Designing a minibinder against flagellar protein FlgN

The target is the flagellar protein FlgN from Pseudomonadota.

Target sequence: MPGLPILHRDLLAALDEIESLLAQPELDQLRLSRVRLYISRVNGERRNTVDALCLARERQAGGVIAQQFAALRQSNIDTSIEYTMHVGAWGLREIAEDWPAYCRASTALVRSLRQQIAIEQALLCMTPEGADPLALSDPRGYMGRQLPNQDIGAPHGHPPRPHLR

Starting binder sequence: DERSFRSLDEVARDFIRRVFSNPDDIRFFKDPVGDDPDDWDDETLERIIDEAGEKLGISEAEVIEALYVIFFIRYADSLER

Co-folded model of the target and the binder:
């Protein structure tokens, strides 16, 4: 299973792709379906990885720090519920019947996913050069600072699976 | 988690019913080769898409949507109850 920084990179790229599709006036059914499938697989791996990291860090820490990882874990759960409700509301037929409504709903979901990823990057994907102790004490208040998430050369190992053709 | 938050299984089953006119057809994707879908390589996935489209008489986009639901169901199971 790829590490969390790779999952974040891959998921963010897929979010960029779906946003480009949402900007189109008409539904591109095949491309949308492929990117939605890919997001589902990568986001599932992200969710599980974050849950495990938060539980491990909560057990290692005490007091306020443990509470912060419990809060991050809860934020991950809330984002996962939002994702799940979106998937349940929007099958291909519903999307085709009201493309503008789907675009609005999907844009809101993408925003929530980007916010969750940013919090996870700040609190779970620290590097020695980019670590900021203040981010650990207030994950939702950590803003305006973007930790340098330097790729240490982990192979991307593409294949994002939704476009096999 | 009562009525405000449907169980993830209910959401997944509703999605399957909307994508397929015959819910039993989803069985083709659940165990097409007896393998875990997360372990499918690109050749296996493409073969499944092609075979399912022909067998079910549905478009490639609809096949891909069904696979999307299958991975969603697996996610719901992984949240651990």
């Amino acid at each position: 299973m790829p590490g969390l920084p790779i999952l974040h990179r891959d998921l963010l790229a897929a979010l960029d792709e779906i946003e480009s599709l949402l900007a189109q006036p008409e539904l591109d059914q095949l491309r949308l379906s492929r990117v939605r499938l890919y997001i589902s697989r990568v986001n599932g791996e992200r969710r599980n990885t974050v849950d495990a990291l938060c539980l491990a860090r909560e057990r290692q820490a005490g007091g306020v720090i443990a509470q912060q990882f419990a809060a991050l874990r809860q934020s991950n759960i809330d984002t996962s519920i939002e994702y799940t409700m979106h998937v349940g509301a929007w099958g291909l037929r519903e999307i085709a019947e009201d493309w503008p409504a789907y675009c609005r709903a999907s844009t809101a979901l993408v925003r929530s996913l980007r916010q969750q990823i940013a919090i996870e990057q700040a609190l779970l994907c620290m590097t020695p050069e980019g670590a900021d102790p203040l981010a650990l004490s207030d994950p939702r208040g950590y803003m305006g600072r973007q930790l340098p998430n330097q790729d240490i050369g982990a192979p991307h190992g593409h294949p994002p699976r939704p476009h096999l053709r | 988690d009562e009525r405000s938050f449907r169980s993830l299984d209910e959401v997944a089953r509703d999605f399957i019913r909307r994508v397929f006119s015959n819910p039993d057809d989803i069985r083709f994707f659940k165990d097409p080769v007896g393998d875990d879908p997360d372990d499918w390589d690109d050749e296996t996935l493409e073969r499944i898409i092609d075979e399912a489209g022909e067998k079910l008489g549905i478009s490639e986009a609809e096949v891909i949507e069904a696979l999307y639901v299958i991975f969603f169901i697996r996610y719901a199971d992984s949240l651990e109850r």

Every structure and binding outcome here comes from prediction, and none has been measured.

Trial 1. What happens when the starting binder receives R18E in its first helix and F71V in its fourth?

Result: The pair is predicted to diminish binding, so the starting design remains the incumbent, the best so far. One replacement reverses a charge and the other shrinks a hydrophobic side chain. Neither design has a reliable placement on FlgN, so contacts cannot explain the loss.

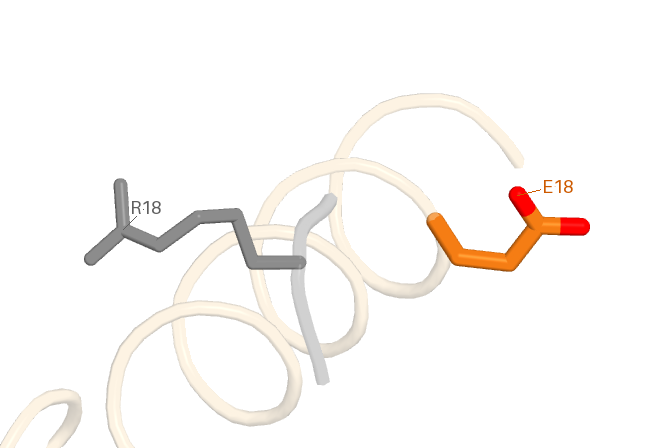
R18E with the old binder overlaid on the new pose and no target residue near enough to draw; close-ups show old side chains in gray, new ones in orange and target residues in blue. Each close-up shows one of several predicted models, with close polar atoms joined by dashes; only those that persist from model to model count as bonds in the text.

Trial 2. How do E65I and F71Y, both in the binder's fourth helix, affect it?

Result: This variant is predicted to bind worse. Ile65 gives up a negative charge and Tyr71 adds a hydroxyl to an aromatic ring, but the pose remains too uncertain to blame either.

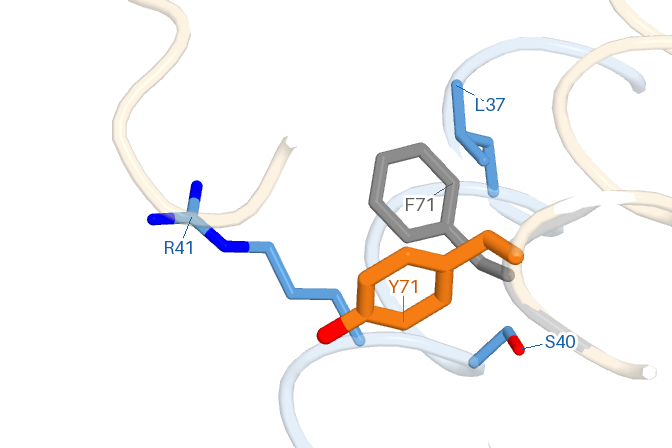
F71Y with target Leu37, Ser40 and Arg41.

Trial 3. What about F15R in the first helix with D42I in the third?

Result: Together they are predicted to diminish binding. An aromatic residue becomes charged and an acidic one hydrophobic, with no dependable contacts to show which matters.

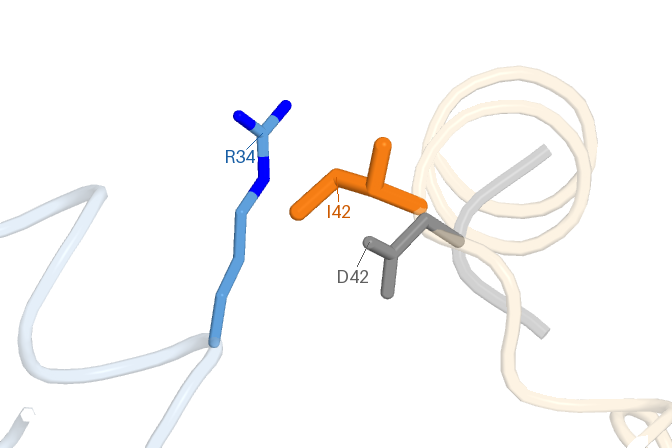
D42I with target Arg34, the old binder overlaid on the new pose.

Trial 4. What do E60D and Y68F do in the fourth helix?

Result: Predicted binding is about the same, and the incumbent stays. Both replacements are conservative, shortening an acid and removing a hydroxyl, and the binder still has no settled position.

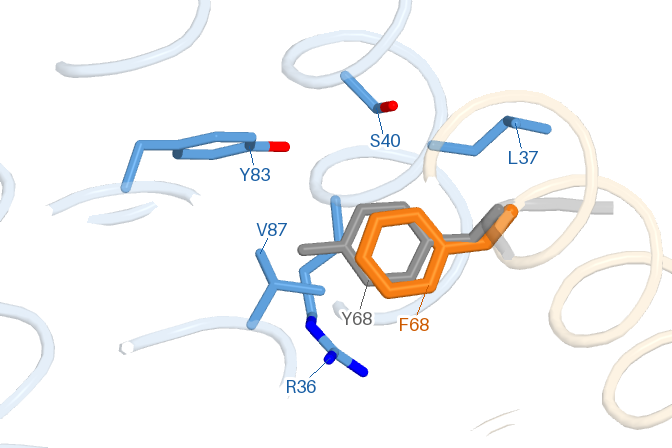
Y68F with target Arg36, Leu37, Ser40, Tyr83 and Val87.

Trial 5. How does the binder respond to F71V and F72M, neighbors in the fourth helix?

Result: It is predicted to bind about as well as before. Two aromatic rings give way to a short branched side chain and a flexible one, without producing a trustworthy pose.

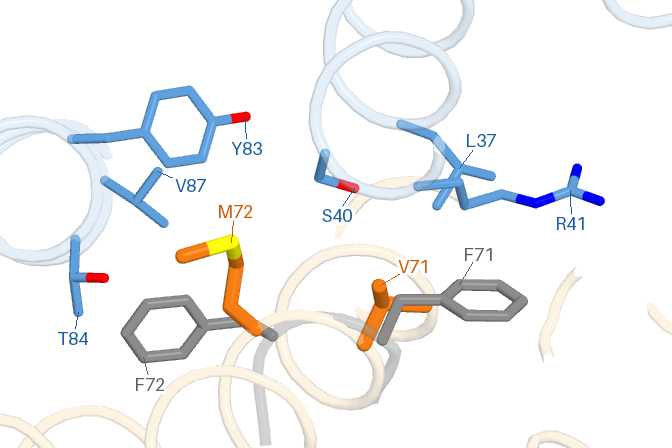
F71V and F72M with target Leu37, Ser40, Arg41, Tyr83, Thr84 and Val87.

Trial 6. What follows from D38E in a binder loop and E46M in the third helix?

Result: The binder is predicted to bind worse. One acid grows longer and another becomes hydrophobic, but the uncertain placement leaves the cause open.

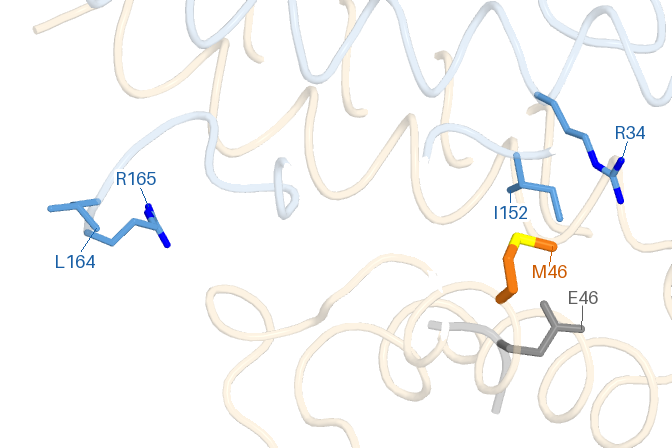
E46M with target Arg34, Ile152, Leu164 and Arg165.

Trial 7. What if the fourth helix takes E62F and F72I?

Result: This combination is predicted to diminish binding. It puts a ring in place of a charge and removes a ring farther along the helix, and no reliable interface emerges to interpret.

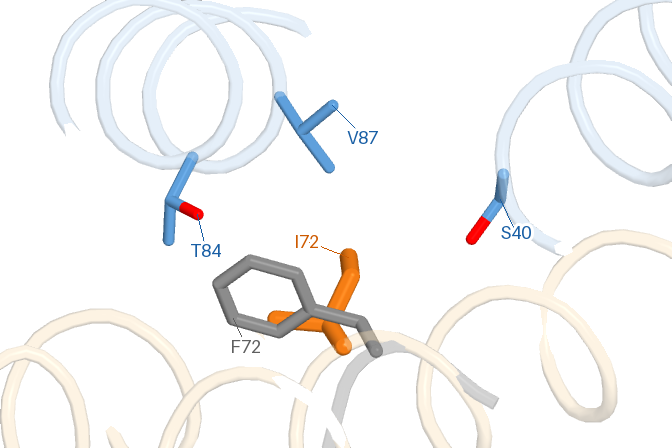
F72I with target Ser40, Thr84 and Val87.

Trial 8. How do V11Q and R18E fare together in the first helix?

Result: They leave predicted binding essentially unchanged. The helix gains a polar amide and has a charge reversed, while its position on the target stays unresolved.

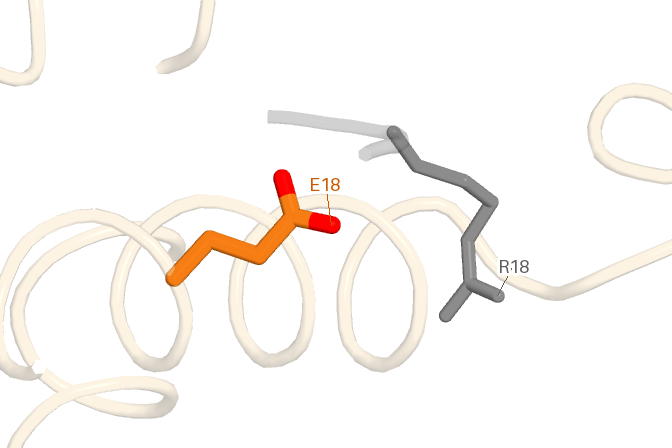
R18E with the old binder overlaid on the new pose and no target residue within drawing range.

Trial 9. What is the effect of D50G in the third helix and E60I in the fourth?

Result: Binding is predicted to be worse. Both remove negative charges, and glycine tends to destabilize helices, though without a credible pose any explanation is a guess.

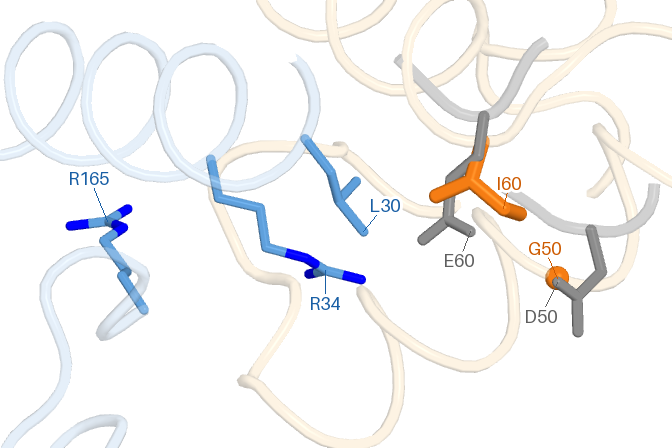
E60I and D50G with target Leu30, Arg34 and Arg165.

Trial 10. What comes of F15V in the first helix alongside I49T in the third?

Result: These replacements are predicted to diminish binding. Both reduce hydrophobic bulk, which might affect the binder's own packing; there are no firm target contacts to compare.

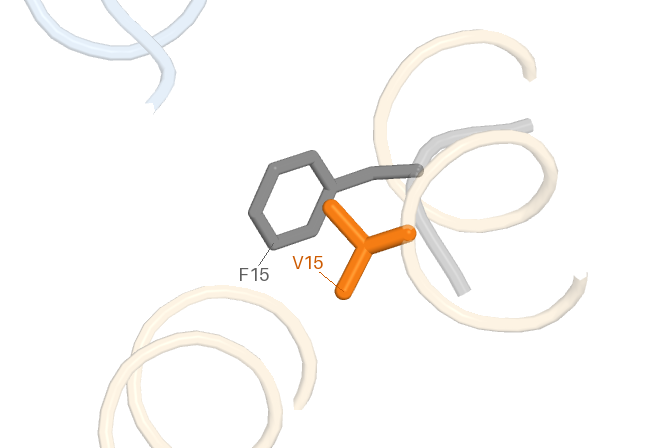
F15V with the old binder overlaid on the new pose and no target residue close enough to show.

Trial 11. How does D42F in the third helix combine with F71E in the fourth?

Result: The variant is predicted to bind worse, and the starting design is still the incumbent. An acid becomes aromatic and an aromatic becomes acidic, with the pose again undetermined.

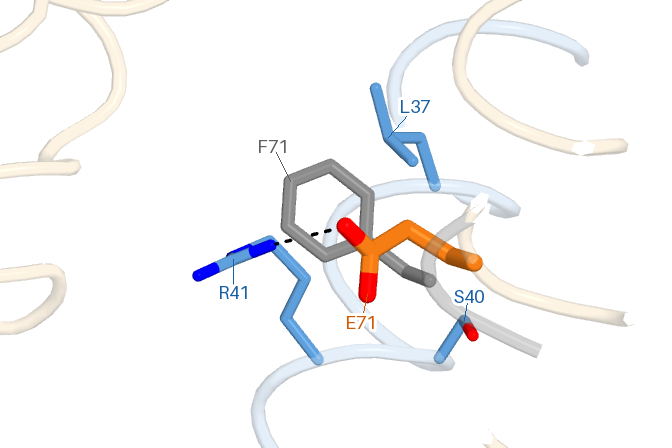
F71E with target Leu37, Ser40 and Arg41.

Trial 12. What happens with F5V, in a loop near the binder's amino terminus, and F71V in the fourth helix?

Result: The pair is predicted to boost binding, and both replacements enter the new incumbent. The binder now adopts a credible pose, with Val71 resting against target Ser40 and Arg41 and Val5 making no consistent target contact. A compact side chain may let the fourth helix settle here. However, F71V brought no gain with other partners in trials 1 and 5, so it cannot take the credit alone.

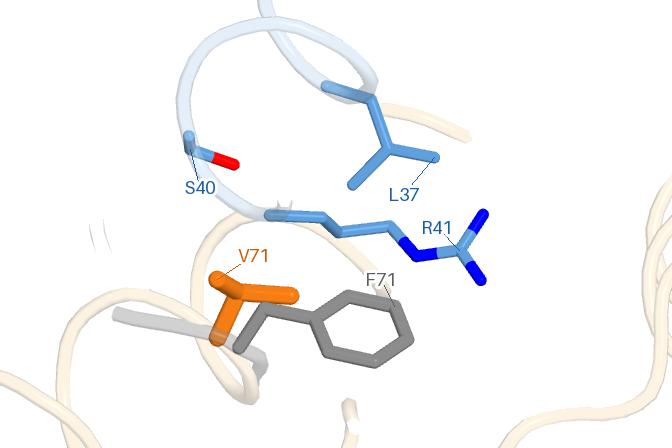
F71V with target Leu37, Ser40 and Arg41.

Trial 13. What do F15V in the first helix and Y68D in the fourth do to this incumbent?

Result: They are predicted to diminish binding sharply, and neither is kept. In the incumbent, binder Phe15 touches target Val87, while binder Tyr68 lies against target Arg36, Leu37, Ser40 and Val87. The variant loses its reliable pose altogether. Burying a charged aspartate beside leucine and valine is probably costly, and shrinking Phe15 may remove support from the same patch, but the two effects cannot be separated.

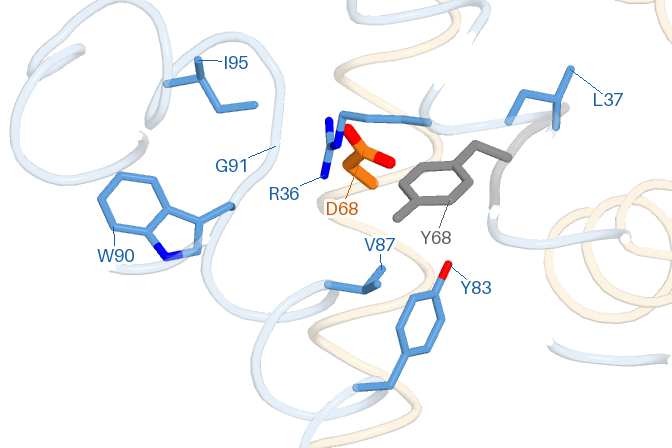
Y68D with target residues including Arg36, Leu37, Tyr83 and Val87, the variant overlaid on the earlier design's pose.

Trial 14. What about D41S in a binder loop with Y68L in the fourth helix?

Result: This design is predicted to bind far better and becomes the incumbent, carrying both replacements. Binder Leu68 keeps tyrosine's contacts with target Arg36, Leu37 and Val87 but no longer reaches Ser40. Leucine plausibly fits this largely nonpolar patch more snugly, with no hydroxyl or charge to accommodate. Binder position 41 has no persistent target contact before or after, although an indirect contribution from D41S remains possible.

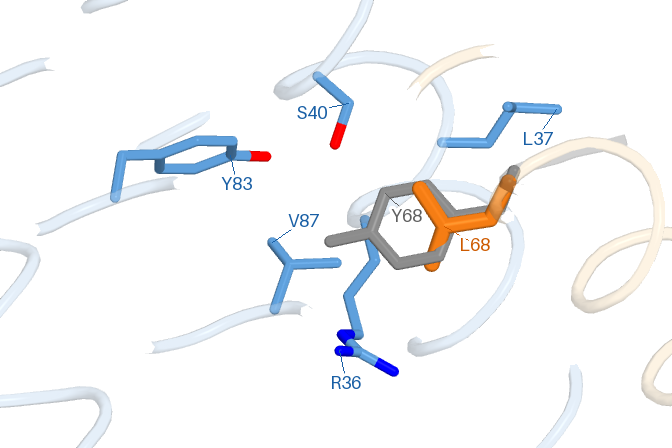
Y68L with target Arg36, Leu37, Ser40, Tyr83 and Val87.

Trial 15. How do I64F and Y75H, both in the fourth helix, change things?

Result: They are predicted to boost binding, and both pass into the incumbent. Binder Phe64 retains isoleucine's contacts with target Ser33, Arg34 and Leu37 and also reaches Leu30, suggesting that the ring covers more hydrophobic surface. Binder Tyr75 sat against target Gly44 and Arg47, whereas His75 only grazes those residues, Ser40 and Thr84.

The pose also shifts. Binder Glu60 now meets target Leu30, and binder Leu79 meets target Thr84. Target Arg41 gains a backbone hydrogen bond from binder Pro37, while losing one from binder Trp40 and a salt bridge with binder Asp42. The gain may reflect either replacement or this wider rearrangement.

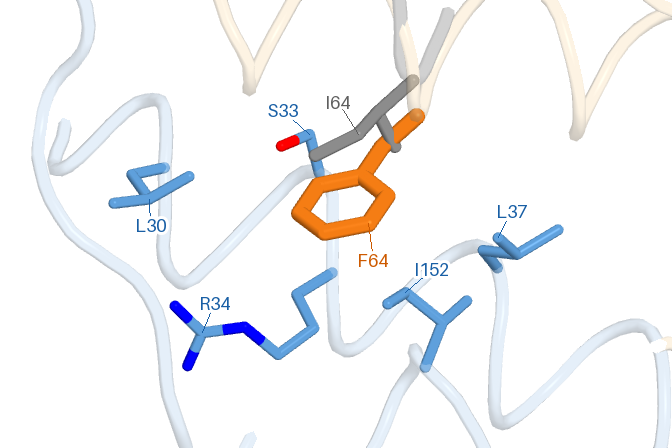
I64F with target Leu30, Ser33, Arg34, Leu37 and Ile152, the old binder overlaid on the new pose.

Trial 16. What follows from L45I in the third helix and F72M in the fourth?

Result: Predicted binding hardly changes, so the incumbent stays. Binder Ile45 brushes target Arg41, where leucine had no steady contact. Binder Met72 keeps phenylalanine's contacts with target Thr84 and Val87 but loses Gly88. As the pose moves, binder Leu8 picks up target Ile81, binder Phe15 picks up target Gly91, and binder Trp40 regains its backbone hydrogen bond to target Arg41. Binder Leu79 leaves target Thr84. These gains and losses may roughly cancel.

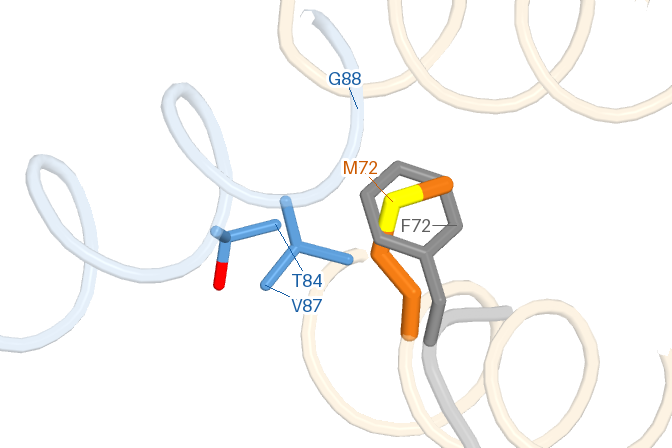
F72M with target Thr84, Val87 and Gly88.

The best design overall comes from trial 15 and carries F5V, D41S, I64F, Y68L, F71V and Y75H. It has a confidently modelled interface and is predicted to bind far better than the start.

Final binder sequence: DERSVRSLDEVARDFIRRVFSNPDDIRFFKDPVGDDPDDWSDETLERIIDEAGEKLGISEAEVFEALLVIVFIRHADSLER

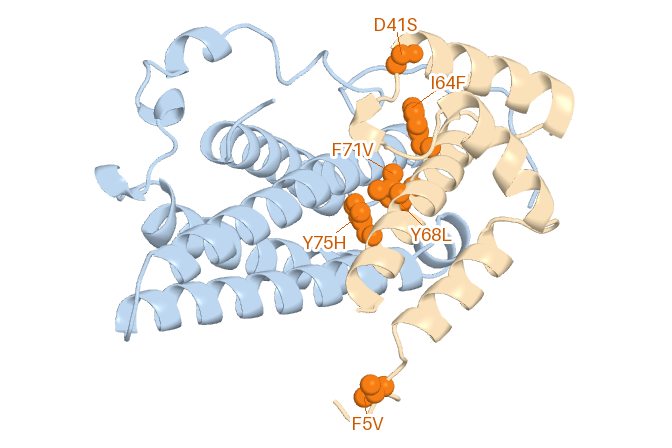
The whole final complex, with the target pale blue, the binder pale orange and side chains that differ from the start as orange spheres.

What does FlgN want from a binder?

The predictions favor a hydrophobic helical face laid across two target helices. Along the binder's fourth helix, they favor a large ring at 64 against target Leu30 and Leu37, leucine at 68 between target Leu37 and Val87, and a compact valine at 71 beside target Ser40. Binder Leu67 adds to the Leu37 patch, and binder Leu79 covers target Arg47, Ser80, Ile81 and Thr84. At 72, phenylalanine lies over target Thr84 and Val87, and methionine appears tolerable. From the first helix, binder Leu8, Val11 and Phe15 supply nonpolar packing across target Thr84, Met85, Val87 and Gly88.

Polar contacts complete the modelled interface. Binder Arg18 forms a salt bridge with target Glu94 and a hydrogen bond to the target's Gly88 backbone. Binder Glu65 hydrogen-bonds to the backbone of target Leu92, binder Ser78 to target Arg47, and the binder's Pro37 backbone to target Arg41. Binder Asp38 lies near the like-charged target Glu45, a possible weak spot.

The predictions argue against charge at binder position 68, against shrinking or charging Phe15, and against a polar ring or an acid at 71. Because every replacement comes with a partner, these preferences are inferences from pairs, and are least certain for the trials without a settled pose.